Side-chain changes in a minibinder against a HigA2-like protein

The target was a HigA2-like helix-turn-helix domain-containing protein from Alphaproteobacteria: MSNIDFEESSGNVFEDLGFDSVTADRLTHKAELVGVLHRLQQERDLSQVAFSRLVGIPQPRLSKLYSGKIAGMSTDKLLDAIAKLGGHVTIRVEPHPAPAVAGRVEMELA

The starting design was a 79-residue minibinder: SPSDEDLDFVAIQRGNEIDIRPAAGGPVLLRVRFSKEMERPDISLIDREGLERLSPRQKADVVYFAIISGFLAILEARR

Structure prediction before any mutation:
Amino acid sequence: MSNIDFEESSGNVFEDLGFDSVTADRLTHKAELVGVLHRLQQERDLSQVAFSRLVGIPQPRLSKLYSGKIAGMSTDKLLDAIAKLGGHVTIRVEPHPAPAVAGRVEMELA
Amino acid sequence: SPSDEDLDFVAIQRGNEIDIRPAAGGPVLLRVRFSKEMERPDISLIDREGLERLSPRQKADVVYFAIISGFLAILEARR
């Protein structure tokens, strides 16, 4: 019997672990925003305490975010934190030019 | 009742791979592969039985940590 077929991901690990695709997409983008926040902290060479004061997120919560415990953090709060760091966030909505195909939500970092 | 307590994980990077395992010790649960050309990290289940013993919240947390670690690594590689 071939159990070796489980050695590779389906492309979305949340789906491999039983989450639905809509939830998996949402959780993936939220985790990516946390990664952006972490990167911005590193670029500014700030201690976690100083960073906490700047973005208005308590230090214990920042520590949890970076360790993967992001369930209590909204996307809006993450975007607000990025803006407080001087990040320029642009939301661009483009109407579909053709008969309906489901749109996509994408995140692109400059 | 089954525990849903927070577990801590560590990311150990070697080249273009990151191993994710419990901070308290134990086998690698997930392996992250990445490159600067990738849009998202590629995450493989290494210890499925170990992952299945985690609560749904703990499963989500370790996957979040793997994604955060891999995405940050891609961004660093693009610098």

The site was largely helical. Target V13, F14, L17, F19 and L27 made a hydrophobic patch, a helical face ran on through A31 and V34 to H38 and R39, and Y66 and S67 led into a loop from G68 to A71. The binder laid its second helix across these surfaces, with I43 and L45 of its fourth strand against target V13.

All structures and effects here were computed, not measured, with each effect judged by comparing predicted interfaces. Each mutant was built on and compared with the best design so far, the reference.

The D61H mutant was predicted to bind more strongly than the starting design. On the binder's second helix, the aspartate had rested against target K69. Histidine kept that contact, added G68 and hydrogen-bonded to the backbone of S67, which may have seated the helix better, although binder L7 lost its backbone hydrogen bond to target K69. This mutant became the reference.

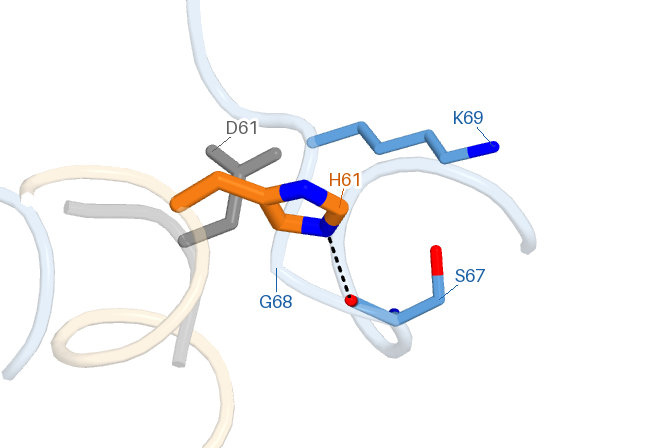
D61H, with the old side chain in gray, the new one in orange and target S67, G68 and K69 in blue. Only one of the repeated predictions is pictured each time, with dashes for its possible hydrogen bonds; a bond that most other predictions lack is treated as absent in the text.

Next door, A60I made binding stronger in the prediction. The alanine had only grazed target F14, whereas isoleucine lay against F14, F19 and L27, and binder K59 also reached target F19. The larger hydrocarbon side chain probably filled space over the hydrophobic patch that a methyl group left open. The change was carried forward.

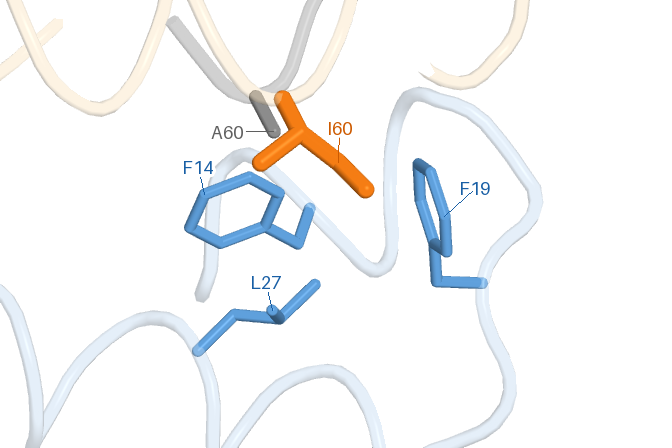
A60I beside target F14, F19 and L27.

According to the structural model, L72V left binding unaffected. Leucine and valine both met target H38 from the later part of the helix, so the shorter side chain apparently sufficed. The reference kept L72.

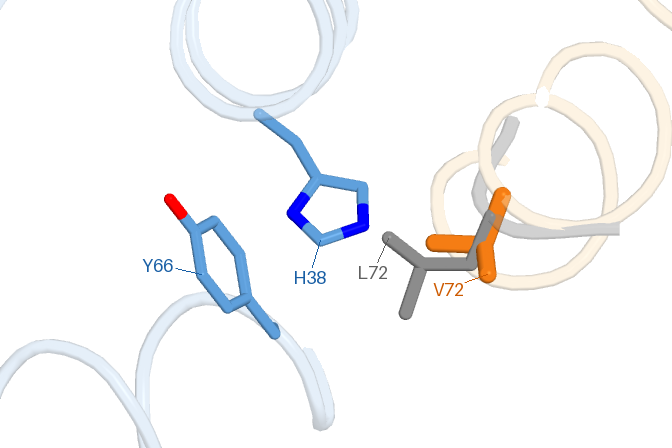
L72V with target H38 and Y66.

With P56F and H61Q together, the binder's engagement with the target was expected to be impaired. Near the start of the helix, phenylalanine made fuller contact with target F19 than proline had, but binder K59 lost its contact with that ring. Glutamine lay against target G68 and K69. Either change could have been responsible, and neither was kept.

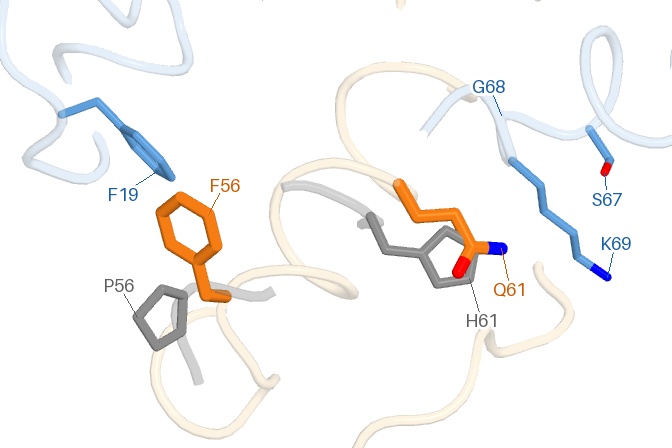
P56F and H61Q with target F19, S67, G68 and K69.

F65L and F71L, both in the second helix, strengthened predicted binding. Binder F65 had rested on target S67, and leucine only brushed S67 and G68. At position 71, leucine retained target E32 but, in this model, gave up G35 and L109. Meanwhile binder I68 gained target A31 and binder L72 gained target Y66, so removing bulk may have let the helix settle. Both changes entered the reference.

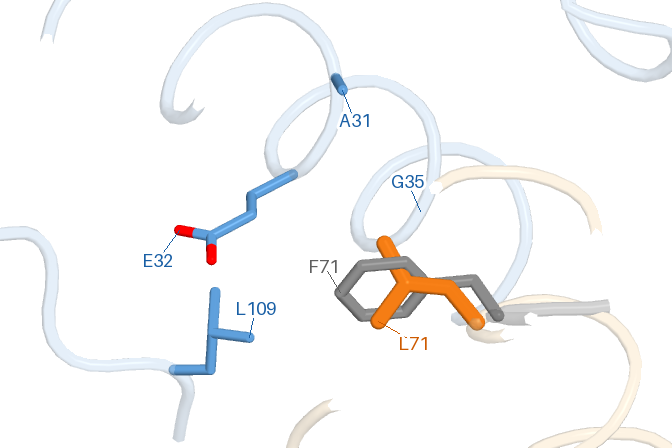
F71L near target A31, E32, G35 and L109.

The V63I and Y64L double mutant was predicted to bind on par with the reference. In mid-helix, isoleucine kept valine's contacts with target V13 and F14 and added L17. Leucine held target F14, L27 and I70 as tyrosine had, exchanging A31 for G68. The hydrophobic coverage looked much the same, and the pair was set aside.

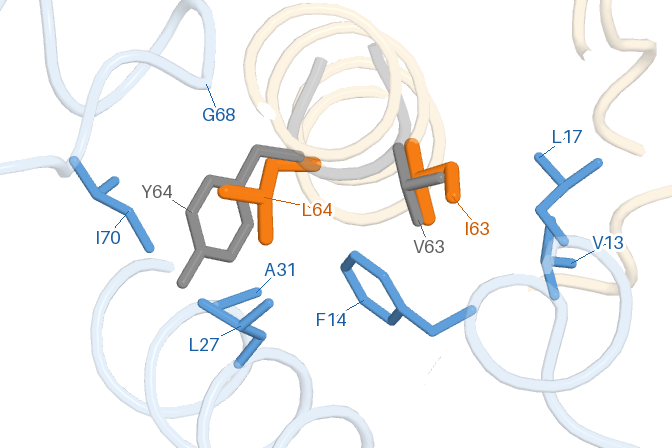
V63I and Y64L among target V13, F14, L17, L27, A31, G68 and I70.

R33V made no appreciable difference to predicted binding. The position lay on the binder's third strand, where neither arginine nor valine had a lasting contact with the target. The reference stood.

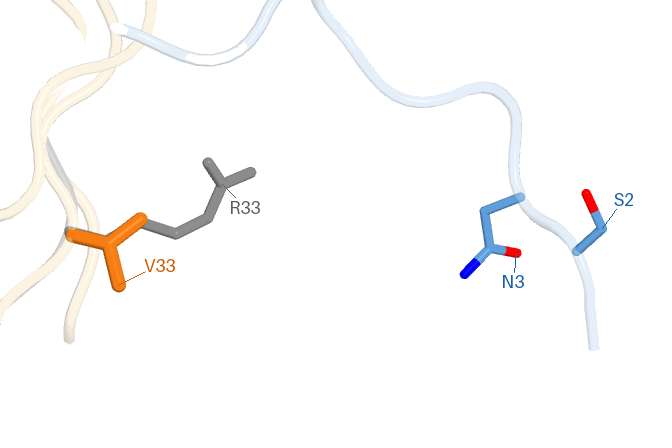
R33V with target S2 and N3.

In the model, R33K also left binding unaffected. Lysine preserved the charge and likewise found no consistent partner. A salt bridge from binder R48 to target E7 disappeared at no evident cost, and the change was not adopted.

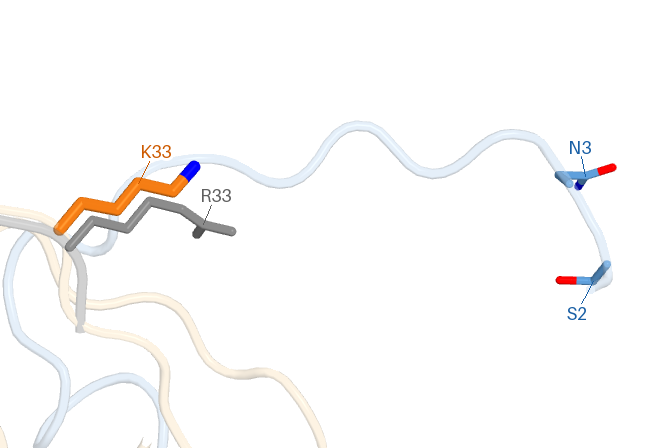
R33K with target S2 and N3.

With R33A, engagement was expected to be preserved. Alanine did not engage the target either, and salt bridges from binder D8 and R48 to target K69 and E7, respectively, were lost. Those pairs seemed to contribute little, as did the side chain at position 33, which remained arginine.

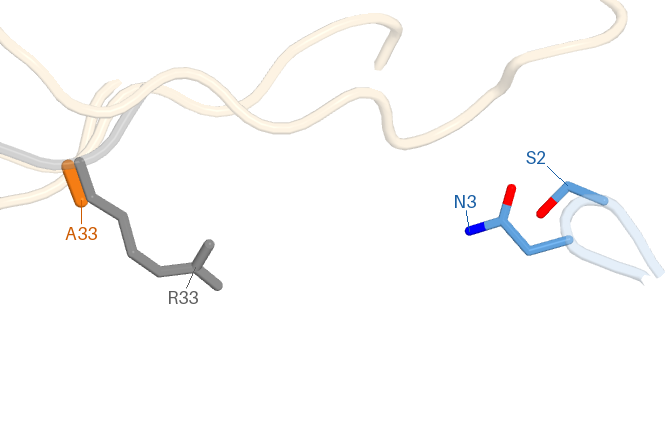
R33A with target S2 and N3.

D42Q and I68W together weakened predicted binding. Position 42, on the fourth strand, stayed out of regular contact. Binder I68 had sat among target A31, V34, Y66, G68 and I70. Tryptophan traded A31 and I70 for G35 and H38 and hydrogen-bonded to the Y66 backbone, while binder L71 and L72 lost target E32 and Y66, respectively. The large ring may have disturbed its neighbours, though it was never tested alone. Both changes were dropped.

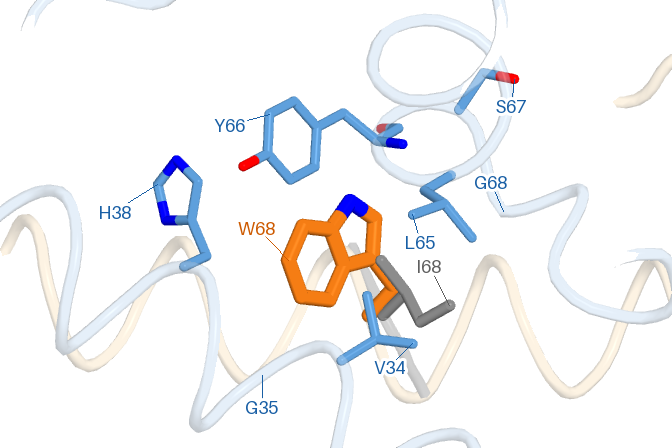
I68W with target V34, G35, H38 and L65 through G68.

The mutant carrying Y64A and L75W was predicted to bind more strongly than the reference. Alanine surrendered the tyrosine's contacts with target F14, L27 and A31 and sat against G68 and I70. Near the end of the helix, leucine had touched target H38 and R39, and tryptophan spread over G35, V36 and R39. Binder R57 and I60 also reached target A71, with I60 adding target I70. A small residue may have let the target loop approach while the indole covered the flat surface at a glycine, but the two effects could not be separated. The pair was carried forward.

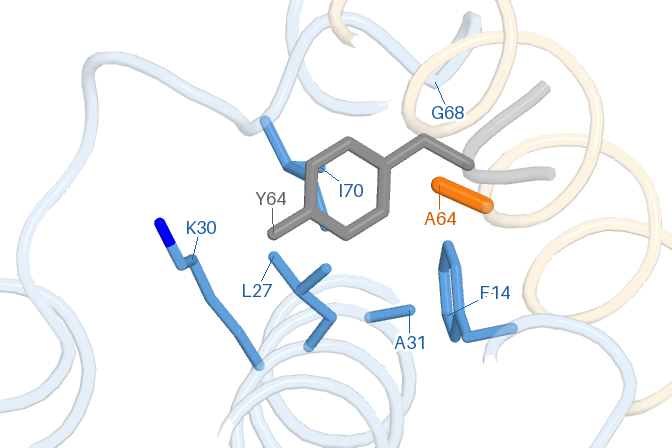
Y64A with target F14, L27, K30, A31, G68 and I70.

By the prediction, R48Y made binding no different. From the binder's first helix, arginine had formed a salt bridge with target E8 and a hydrogen bond to the D16 backbone, and tyrosine kept neither. Such polar contacts compete with water, which may explain their small worth here. R48 stayed.

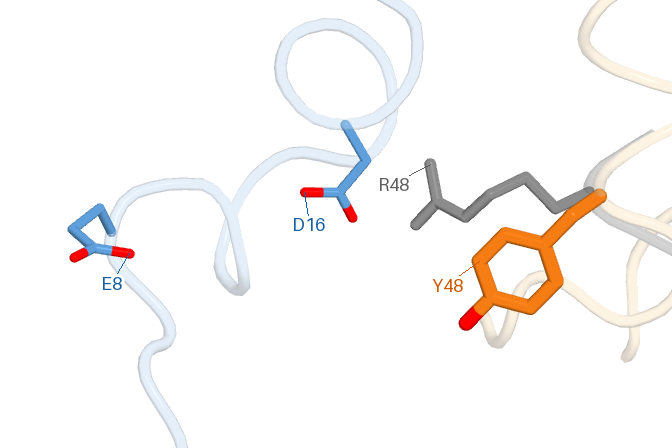
R48Y with target E8 and D16.

According to the model, R48K with K59W left binding unchanged. Lysine at 48 lost the arginine's polar contacts, and tryptophan at 59 lay on target L17 and F19 just as the original lysine had. The aliphatic part of that lysine presumably covered this edge of the patch well enough. Neither change was retained.

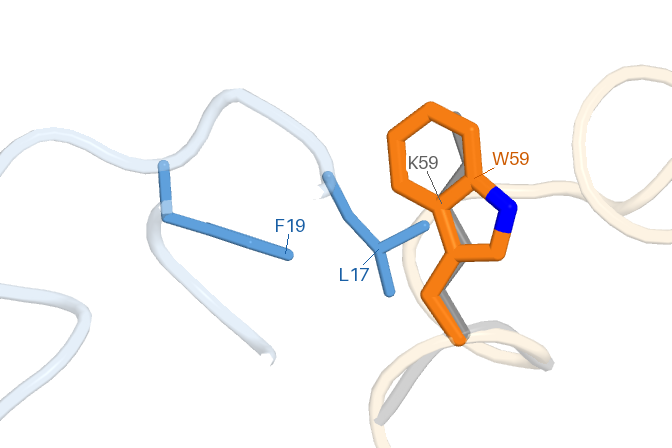
K59W beside target L17 and F19.

When the binder took on the reversion L65F, its modelled engagement was preserved. Both residues leaned on target S67, and the reference kept leucine. This hinted that F71L had supplied the earlier joint gain, although the background had changed since then.

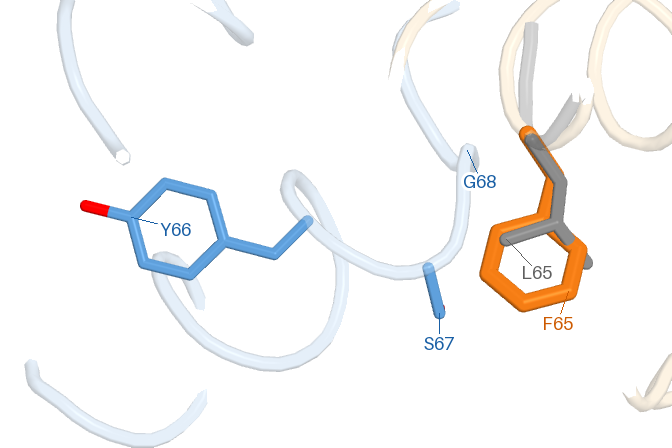
L65F with target Y66, S67 and G68.

S44R and I68N left predicted binding as it was. Neither residue at strand position 44 held on to the target. Asparagine replaced the isoleucine's packing on target A31 and V34 with hydrogen bonds to H38 and the Y66 backbone. A similarly sized polar residue thus seemed acceptable when it found partners, but the reference was unchanged.

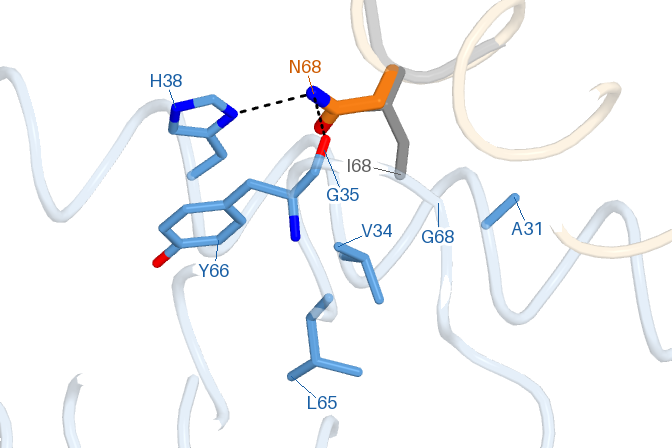
I68N with target A31, V34, G35, H38, L65, Y66 and G68.

The D42V and H61D mutant was expected to bind about as well as the reference. Valine picked up target E8, where aspartate had made no stable contact. At 61, aspartate lost the histidine's contacts with target S67 and G68 but formed a salt bridge with K69, and binder L7 regained its backbone hydrogen bond to that lysine. These gains may have offset the histidine's earlier advantage, or that advantage may have depended on the background. The pair was not kept.

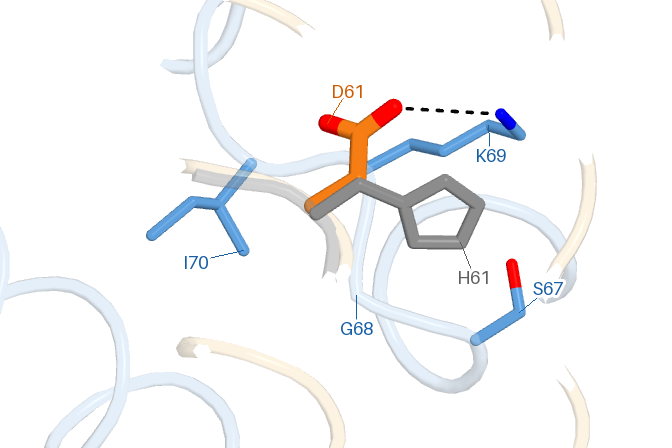
H61D with target S67, G68, K69 and I70.

R33V combined with I60L made computed binding no different. Position 33 again had no persistent partner. Leucine kept the isoleucine's contacts with target F14, L27, I70 and A71 and lost only F19, suggesting that hydrophobic bulk mattered more than branching. I60 and R33 stayed.

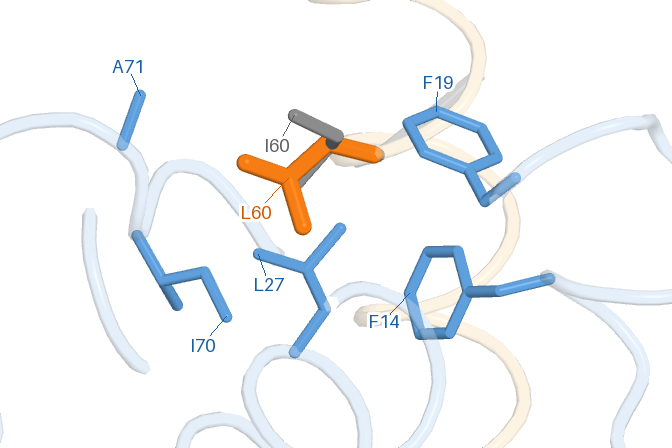
I60L among target F14, F19, L27, I70 and A71.

In the structural model, A64L with I67V decreased binding. Leucine added target F14 and A31 to the alanine's contacts, while valine kept A31 but lost T28. Binder R57 and I60 also came away from the target loop. Leucine at 64 had been tolerated in place of tyrosine, alongside V63I, so the cost could have come from losing the close approach seen with alanine, from shortening residue 67, or both. The pair was discarded.

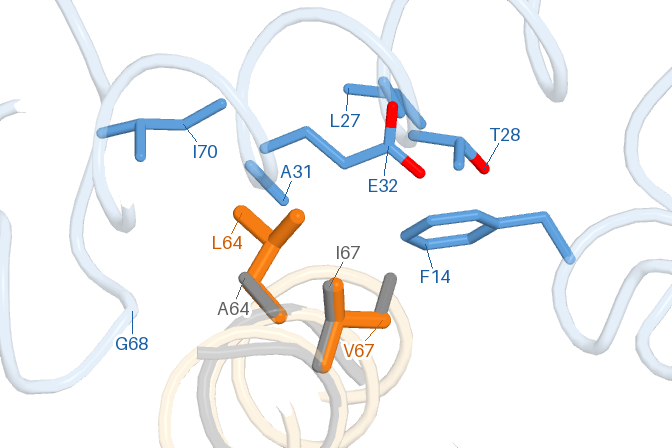
A64L and I67V with target F14, L27, T28, A31, E32, G68 and I70.

The best design carried A60I, D61H, Y64A, F65L, F71L and L75W, and had a confidently modelled interface predicted to be far better than the starting one: SPSDEDLDFVAIQRGNEIDIRPAAGGPVLLRVRFSKEMERPDISLIDREGLERLSPRQKIHVVALAIISGLLAIWEARR

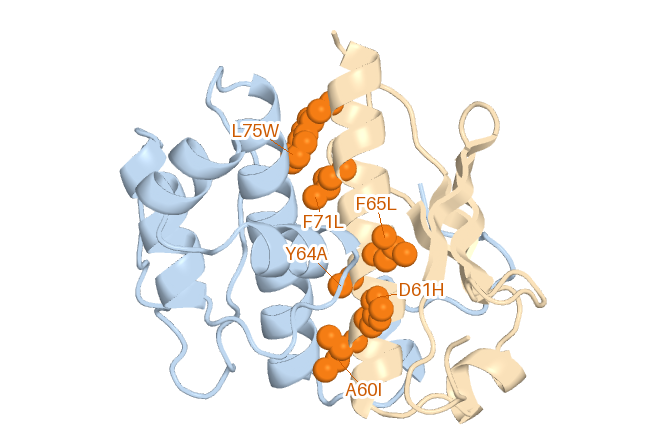
The final complex, with the target in pale blue, the binder in pale orange and side chains that differ from the start as orange spheres.

Overall, the predictions favored a closely fitted, mostly hydrophobic second helix. The clearest preference was for isoleucine or leucine at binder position 60, over target F14 and L27, with valine or isoleucine at 63 beside it. Histidine at 61 suited the target's S67 to K69 stretch, though aspartate with V42 matched it. Alanine at 64 and tryptophan at 75 were favored as a pair, as probably was leucine at 71, and position 68 accepted isoleucine or a hydrogen-bonding asparagine. Binder positions 33, 44, 48, 59, 65 and 72 tolerated what was tried. The changes to avoid, each known only as a pair, were P56F with H61Q, D42Q with the bulky I68W, and A64L with the shortened I67V.